# A helical minibinder on a multi-ubiquitin domain-containing protein

The surface covered by the binder is a patch of β-strands and flanking loops in the C-terminal half of the target, a multi-ubiquitin domain-containing protein from Alphaproteobacteria. The 66-residue binder meets it mainly through helix 1, with helix 2 alongside. All structures and changes in binding described here are computed from modelled interfaces, and none is measured.

Target sequence: MAKGHDKFQFSVNGALHGTGDKVLDGSQIREIAGLEPASDFVLIQIEGGLARSISIEEEVKFASGEIAVFLSFTSDRTYNFTVNERGWEWGSPTILAADIYRYGEIDEELELILDSAGDAIIPSDGEVSLDGAGVERIRSREPKMVTIKVNGRPRTVEKRPHSYREIAAIAYPNPDFENFNYTITYLHGVHGAEGDLVEGETIQVKKGMVFNVRRSDKS

Starting binder: MSEEYSEEWFDSEFKAASMMLKLDLKKAGGDEEKIKEAIEYFEEQMALKKELFKEFLKKEEEEARR

A model of the two together, with the target as the first chain:
Amino acid sequence: MAKGHDKFQFSVNGALHGTGDKVLDGSQIREIAGLEPASDFVLIQIEGGLARSISIEEEVKFASGEIAVFLSFTSDRTYNFTVNERGWEWGSPTILAADIYRYGEIDEELELILDSAGDAIIPSDGEVSLDGAGVERIRSREPKMVTIKVNGRPRTVEKRPHSYREIAAIAYPNPDFENFNYTITYLHGVHGAEGDLVEGETIQVKKGMVFNVRRSDKS
Amino acid sequence: MSEEYSEEWFDSEFKAASMMLKLDLKKAGGDEEKIKEAIEYFEEQMALKKELFKEFLKKEEEEARR
Repeated sequence: MAKGHDKFQFSVNGALHGTGDKVLDGSQIREIAGLEPASDFVLIQIEGGLARSISIEEEVKFASGEIAVFLSFTSDRTYNFTVNERGWEWGSPTILAADIYRYGEIDEELELILDSAGDAIIPSDGEVSLDGAGVERIRSREPKMVTIKVNGRPRTVEKRPHSYREIAAIAYPNPDFENFNYTITYLHGVHGAEGDLVEGETIQVKKGMVFNVRRSDKS
Repeated sequence: MSEEYSEEWFDSEFKAASMMLKLDLKKAGGDEEKIKEAIEYFEEQMALKKELFKEFLKKEEEEARR
């Protein structure tokens, strides 16, 4: 026997539901998902890189061939904040960084920062409290620091162009360019670049670059 | 910390050391002393990196027995 009456599908907390109706309101979505009484639950729709609250009377229009995504929370309030200056609504006093990346469609190579705390970095496996006095403002940005390898050892450096002399100094602190030559090779650069770095050049540093620096006497 | 000195790390380090040796030998030309120095440097670097990689392999074996 086919269960073939459901033209439209949606999920609530990962559980799949169906309906023959193109339009449901927030109370009907809660009822189908077994969220009773409806007034005890916040319903969040994930759409277009945003999380927004669906009120009990609010209509949601479904599209055939798409699965609308909802999250429900046992809560009597929503929590408001922003991600990259776009308004988000949530149903819990905390949100995982992983959820911000996933539902916000944010590139995992970017770091998240909390603007209200001096651009404090939000660890990718951490969370953000939404239960404070103010509205949390979260932004994504290129990481300021990355880890590279220099002579086989990890080094944390600024994600920016570095000069030949700066790279040599990482391997040999207080380098003496009058008495020594420093030969520098790299791999895993931007666009997979590899080669040597010579005096007067700079190189854009990125995560996972591998540098070797050999010091030798000037003849 | 747990990804330090992995197989991927060692493969990258070997390639990087090989690039250095190739460049050093090219610059040395036929100068026997410079050739010897370049080879000794390469061998010293690879010996150190092989020891670090061995420590990684021991750690992986111990974790697999958990």

Each trial alters the running best, initially the starting binder. Swapped residues always belong to the binder.

## Along helix 1

Trial 1 is Trp9→Asp, replacing a ring that rests on the target's Lys149 and Gly152 and hydrogen-bonds to the Gly152 backbone. In a word, the prediction is worse. No reliable binding arrangement emerges, plausibly because a short carboxylate cannot cover the surface that an indole does.

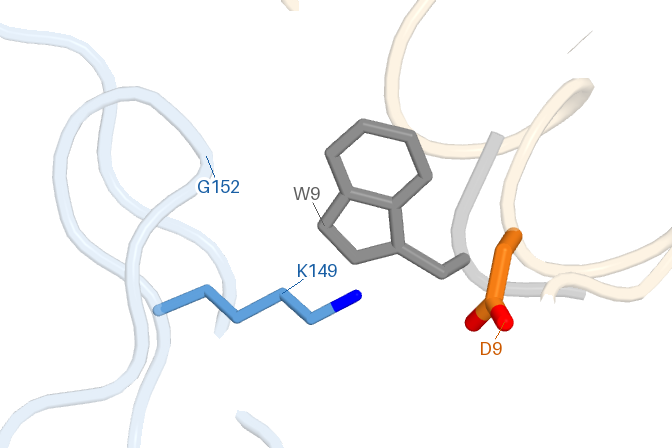
Trp9→Asp beside target Lys149 and Gly152, with the old side chain in gray, the new one in orange and target residues in blue. The close-ups each come from a single predicted structure, whose polar contacts are dashed; the text counts only contacts that most of the models share.

Trial 2 is Ala17→Gly/Met19→Leu/Glu37→Gln. Met19 lies against the target's Leu187, Glu194 and Gly195, while Ala17 grazes target Asn212 and Glu37 grazes target Arg214. The computed verdict is a greatly impaired binder. Its placement is uncertain. Glycine may loosen the helix and leucine may lack methionine's reach, but the swaps cannot be judged separately.

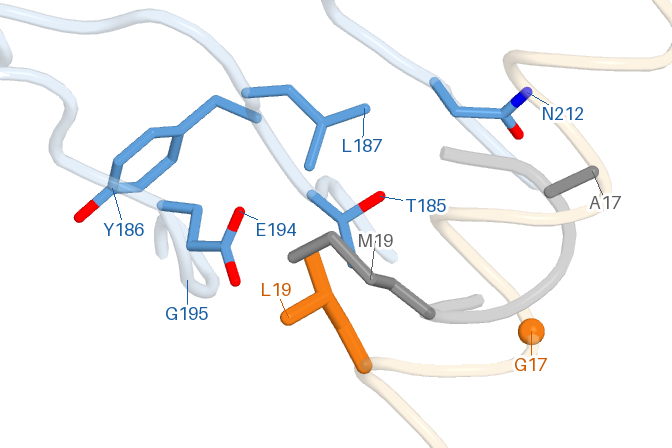
Met19→Leu and Ala17→Gly with target Thr185, Tyr186, Leu187, Glu194, Gly195 and Asn212.

Trial 3, Glu13→Ile, changes a residue that touches target Gly152 and hydrogen-bonds to its backbone. Set against the running best, this variant is predicted to bind more weakly. It has no dependable pose, so any explanation is tentative, but isoleucine may be a poor partner for exposed polar backbone.

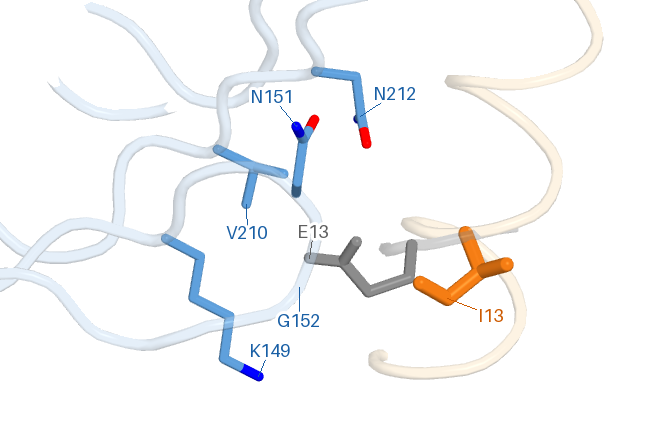
Glu13→Ile with target Lys149, Asn151, Gly152, Val210 and Asn212.

Trial 4, Asp24→Ala, removes a side chain that lies against target Arg214 and forms a salt bridge with it. The one-word prediction is better, and the swap is kept. Ala24 still touches Arg214. Binder Glu4 gains a backbone hydrogen bond with target Lys149, Ser12 packs against target His188, and Met20 reaches target Ile184, while Trp9 and Glu13 lose their bonds to target Gly152. The smaller, helix-favoring alanine may let the helix settle in a way that outweighs the salt bridge.

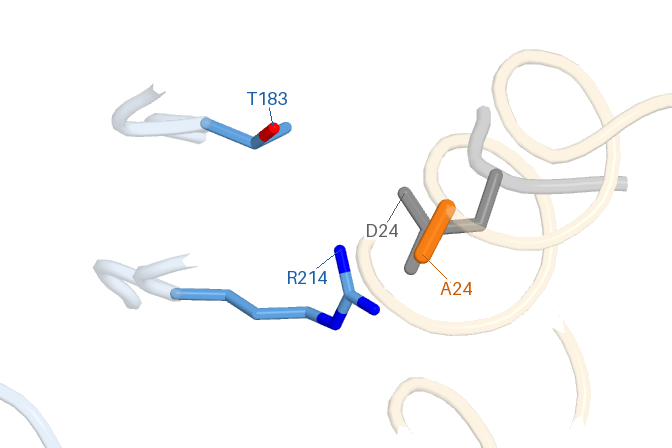
Asp24→Ala with target Thr183 and Arg214.

## The N-terminal loop, helix 2 and position 13

Trial 5 is Glu4→Tyr, at the loop residue that now has a backbone hydrogen bond with target Lys149. The modelled verdict is an impaired binder. Tyrosine lies on the target's Thr147 and Lys149 without that bond. An aromatic ring on a presumably mobile loop seems to offer little in return.

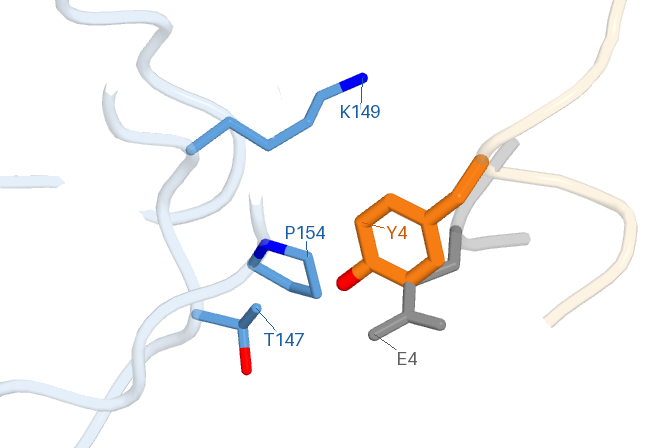
Glu4→Tyr with target Thr147, Lys149 and Pro154.

Trial 6 is Tyr41→Phe in helix 2. The tyrosine packs against the target's Val213 and Arg214 and hydrogen-bonds to Asn151, Asn212 and the Val213 backbone. Compared with the running best, the variant is predicted to bind more strongly, and it is carried forward. Phenylalanine keeps the packing without those bonds, and binder Glu4 loses its bond to target Lys149. The ring appears to be what matters, and the hydroxyl may cost more to strip of water than its bonds repay.

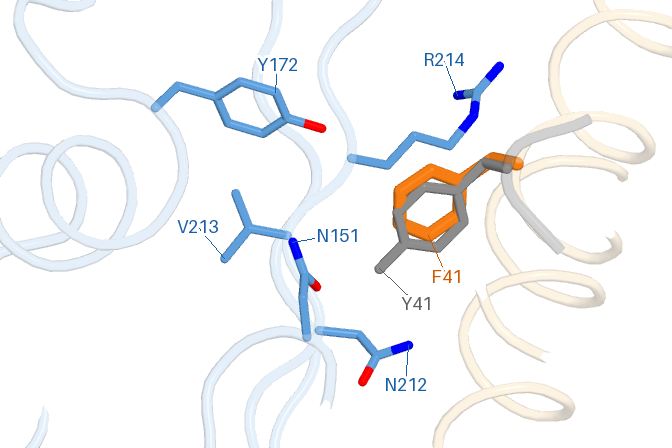
Tyr41→Phe with target Asn151, Tyr172, Asn212, Val213 and Arg214.

Trial 7, Gln45→Arg, alters a helix 2 residue resting on target Asn151. Put briefly, the prediction is much worse. The binder cannot be placed with confidence. Arginine may be too long here, and it brings positive charge to a patch already bearing the target's Lys149, Arg153 and Arg214.

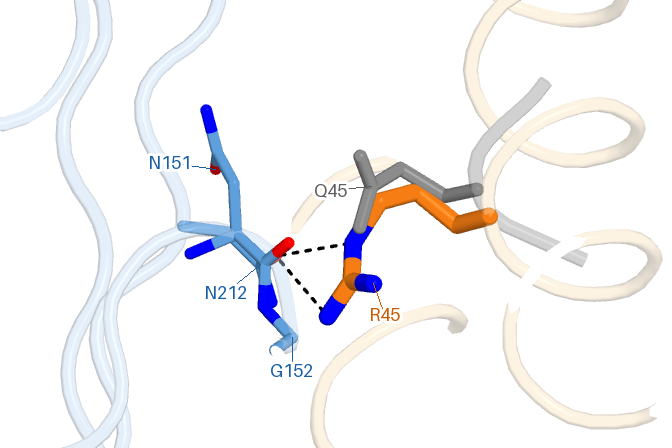
Gln45→Arg with target Asn151, Gly152 and Asn212.

Trial 8 is Glu13→His, where the glutamate now only brushes the target's Lys149, Gly152 and Val210. The computed verdict is a severely impaired binder. Histidine just reaches Gly152. Binder Glu4 gains a salt bridge with target Lys149 and Ala16 a backbone hydrogen bond with target Asn212, but Trp9 leaves Lys149 and Lys27 leaves target Thr183. The penalty may come from this wider shift more than from histidine's own contacts.

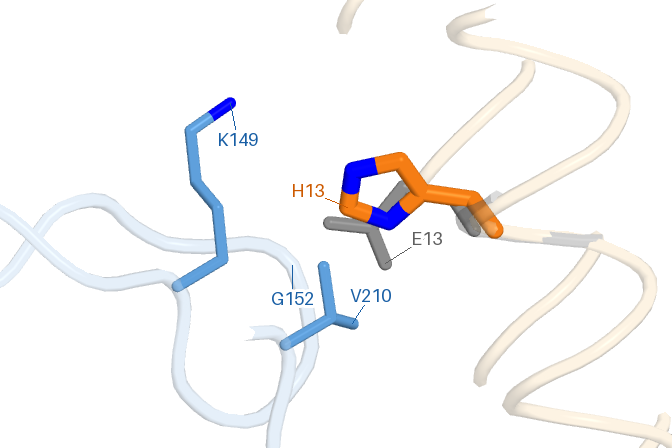
Glu13→His with target Lys149, Gly152 and Val210.

Trial 9, Phe41→Leu, replaces the ring lying on the target's Val213 and Arg214. Relative to the running best, predicted binding is far weaker. No trustworthy pose is found. Since tyrosine and phenylalanine both sit here, the site probably needs a broad, flat ring and not simply a hydrophobic group.

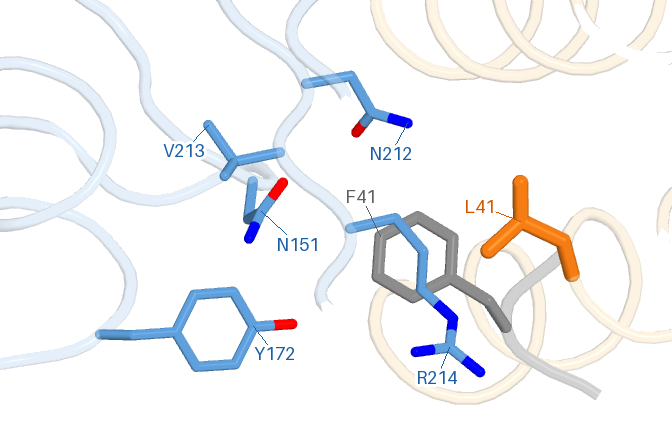
Phe41→Leu with target Asn151, Tyr172, Asn212, Val213 and Arg214.

Trial 10, Glu13→Met, returns to the glutamate skimming the target's Lys149, Gly152 and Val210. In short, the prediction is much worse. Methionine makes no lasting contact. As in trial 8, binder Glu4 pairs with target Lys149 and Ala16 bonds to target Asn212, while Trp9 comes off Lys149. Disturbing the tryptophan may be the shared cost.

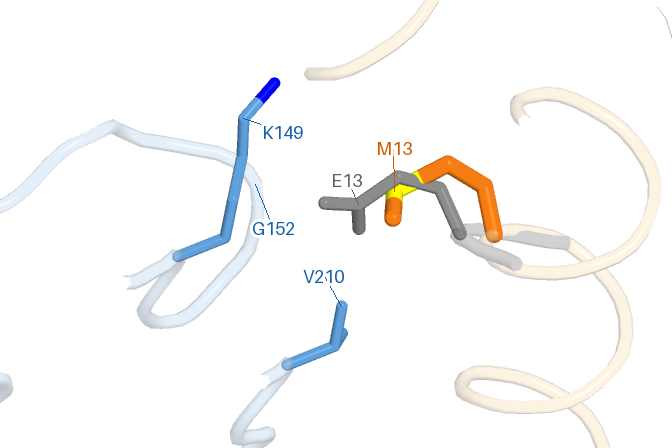
Glu13→Met with target Lys149, Gly152 and Val210.

## Around the target's central strands

Trial 11 is Ser12→Thr, at a serine that touches and hydrogen-bonds to target His188. The modelled verdict is an impaired binder. Threonine keeps the touch but loses the bond, and binder Trp9 again leaves target Lys149. The added methyl may turn the hydroxyl away or nudge the helix.

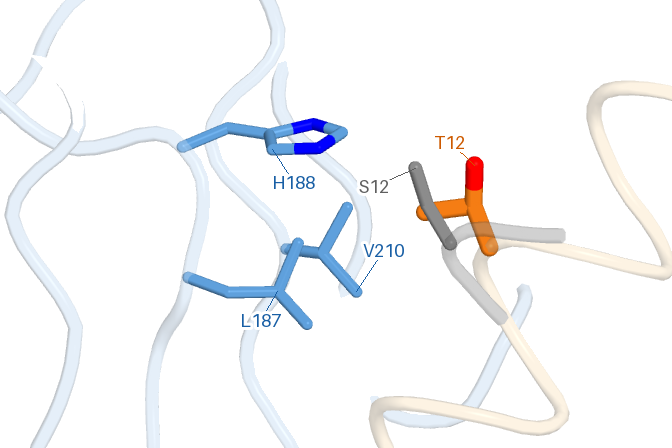
Ser12→Thr with target Leu187, His188 and Val210.

Trial 12, Ala16→Val, enlarges a residue that only just reaches the target's Thr185, Leu187, Val210 and Asn212. Against the running best, the variant is a stronger predicted binder, and it takes over. Valine packs against all of these and Tyr186, and has a backbone hydrogen bond with Thr185. Binder Met19 also reaches Thr185 and Lys34 bonds to target Ser219, although Lys27 leaves target Thr183 and Phe41 leaves target Val213. Valine likely fills a partly hydrophobic hollow that alanine leaves open.

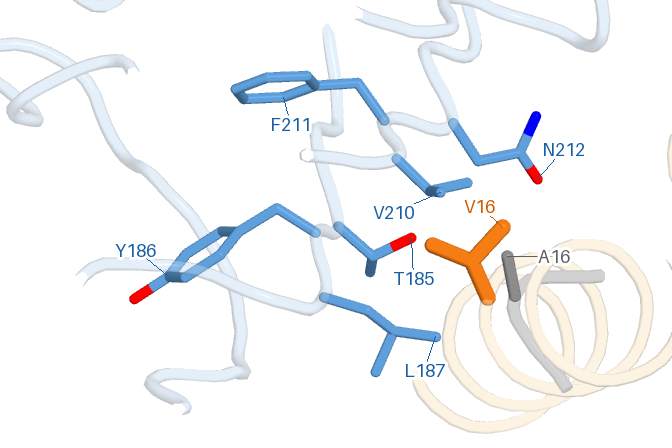
Ala16→Val with target Thr185, Tyr186, Leu187, Val210, Phe211 and Asn212.

Trial 13 is Ala38→His, at a helix 2 residue in glancing contact with target Arg214. Summed up, the prediction is much worse. Histidine packs against Arg214 and hydrogen-bonds to it, and binder Glu37 gains a backbone hydrogen bond with the same arginine. However, Ala24 loses Arg214 and Lys34 loses target Ser219. The ring may crowd the arginine out of a better position.

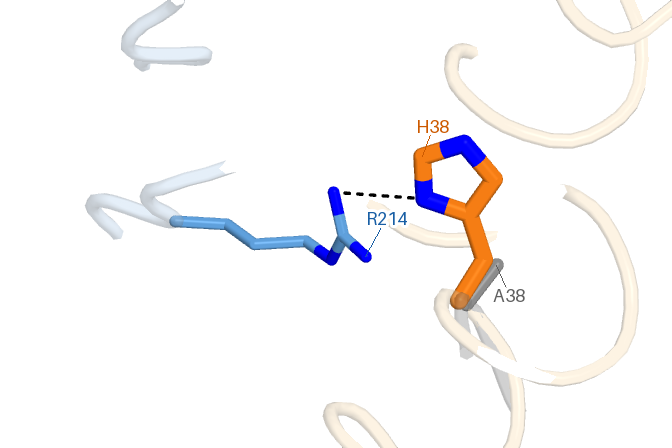
Ala38→His with target Arg214.

Trial 14 repeats Glu13→His, now with Val16 present and the glutamate still skimming the target's Lys149, Gly152 and Val210. The computed verdict is a roughly equivalent binder, and the swap is not adopted. Histidine rests on target Asn151. Binder Trp9 touches and bonds to target Gly152 and Val16 reaches target Phe211, while Ser12 loses its bond to target His188 and Gln45 leaves Asn151. The contrast with trial 8 suggests that Val16 steadies the helix enough to tolerate histidine.

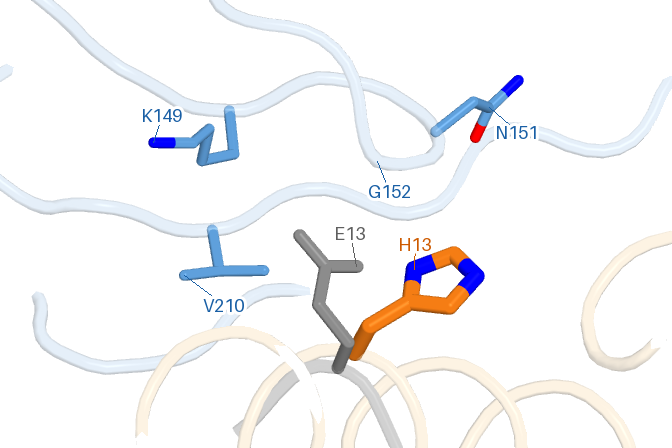
Glu13→His with target Lys149, Asn151, Gly152 and Val210.

## Across both helices and the loop

Trial 15 is Glu13→Asp/Gln45→Pro/Leu48→Asn. Glu13 has the same light contacts, Gln45 packs against the target's Asn151 and Asn212 and hydrogen-bonds to the latter, and Leu48 grazes the target's Asn151 and Arg153. Beside the running best, the variant is predicted to bind far more weakly. Its pose is unreliable. Proline could well disrupt helix 2, but no swap is isolated.

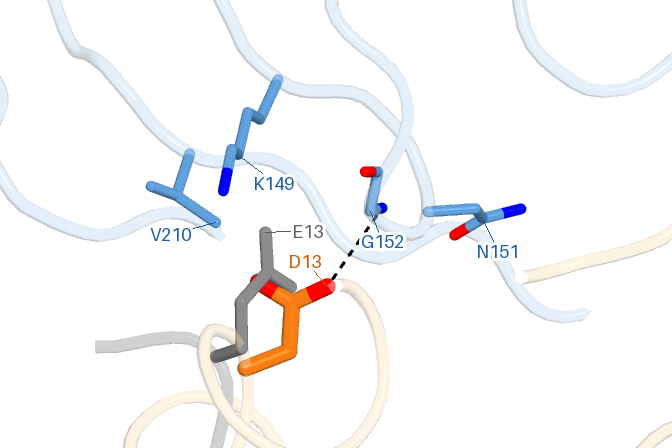
Glu13→Asp with target Lys149, Asn151, Gly152 and Val210.

Trial 16 is Glu4→Pro, with the glutamate now lying on the target's Lys149 and Pro154. In a word, the prediction is neutral, and Glu4 stays. Proline holds no persistent contact, and binder Ala24 loses target Arg214. The loop's contacts appear dispensable in this design.

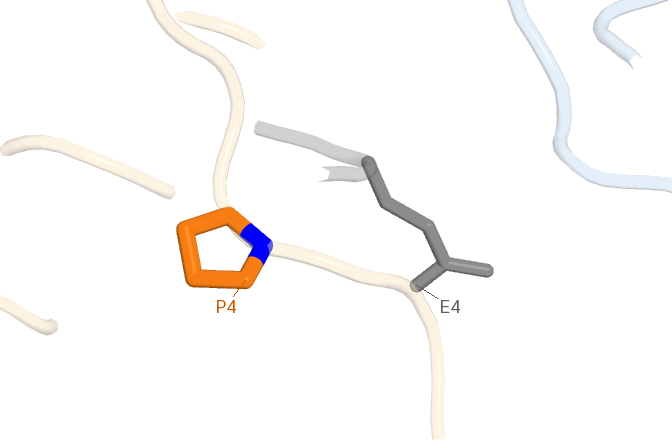
Glu4→Pro, with the old binder laid onto the new pose and no target residue near enough to draw.

Trial 17 is Ala17→Ser/Met20→Asn/Lys49→Gly. Met20 spreads over the target's Thr183, Ile184, Thr185, Asn212, Val213 and Arg214, while Ala17 grazes target Asn212 and Lys49 grazes target Gly152 and Asn212. The modelled verdict is an improved binder, and all three swaps are kept. Asn20 packs against Thr183, Thr185 and Asn212, hydrogen-bonding to the Thr183 and Asn212 backbones and to the Thr185 and Asn212 side chains. Ser17 still only grazes Asn212, and Gly49 has no stable contact. Binder Trp9 reaches target Pro154 and Glu13 regains its packing and bond at Gly152, while Lys34 loses target Ser219. An amide, both donor and acceptor, plausibly suits these polar strands, though the gain belongs to the swaps as a set.

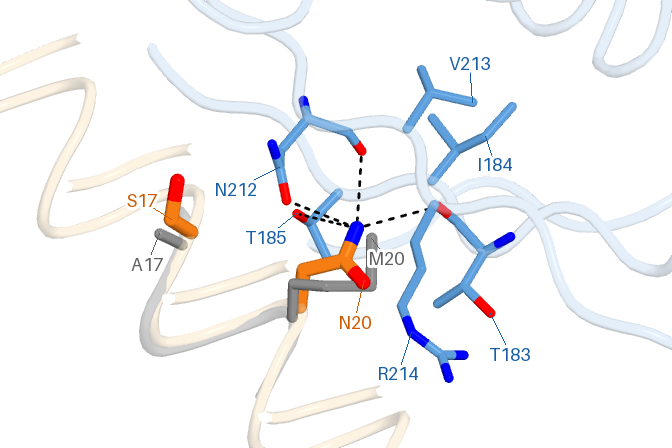
Met20→Asn and Ala17→Ser with target Thr183, Ile184, Thr185, Asn212, Val213 and Arg214.

## The interface as a whole

The best design overall comes from trial 17 and carries Ala16→Val/Ala17→Ser/Met20→Asn/Asp24→Ala/Tyr41→Phe/Lys49→Gly. It is predicted to bind far better than the starting binder, with a confidently modelled interface.

Final binder: MSEEYSEEWFDSEFKVSSMNLKLALKKAGGDEEKIKEAIEFFEEQMALGKELFKEFLKKEEEEARR

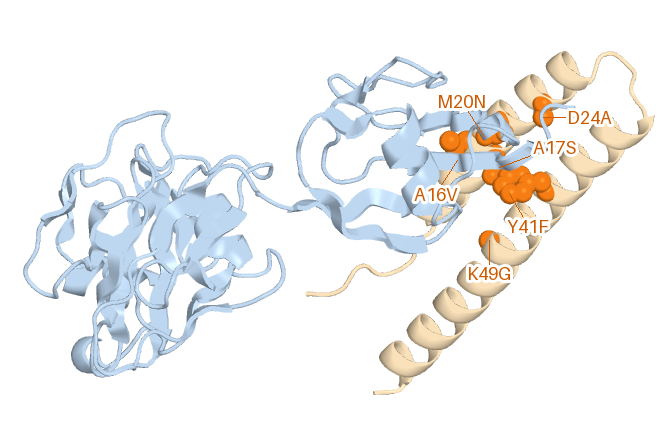
The whole final complex, with the target in pale blue, the binder in pale orange and side chains that differ from the start as orange spheres.

At the center, the predictions favor a compact hydrophobic valine at binder position 16, among the target's Thr185, Leu187 and Val210. Next to it, Asn20 bonds across the target's strands, although it is supported only together with Ser17 and Gly49. Target Arg214 is best met by phenylalanine at binder position 41 and small residues at 24 and 38.

Toward the edges, the predictions favor binder Trp9 on target Lys149, Ser12 bonded to target His188, Glu13 near target Gly152 and Gln45 beside target Asn151 and Asn212. Binder Lys15 and Met19 cover the target's Leu187 and Glu194, and Leu23 covers its Thr183 and Asp196, but none is tested alone.

The predictions disfavor aspartate at binder position 9, leucine at 41, hydrophobic replacements at 13 and added bulk at 4, 12, 38 or 45. Fit appears to matter more here than any particular polar bond, since the modelled binder improves on giving up those of Asp24 and Tyr41 and worsens on gaining one through His38.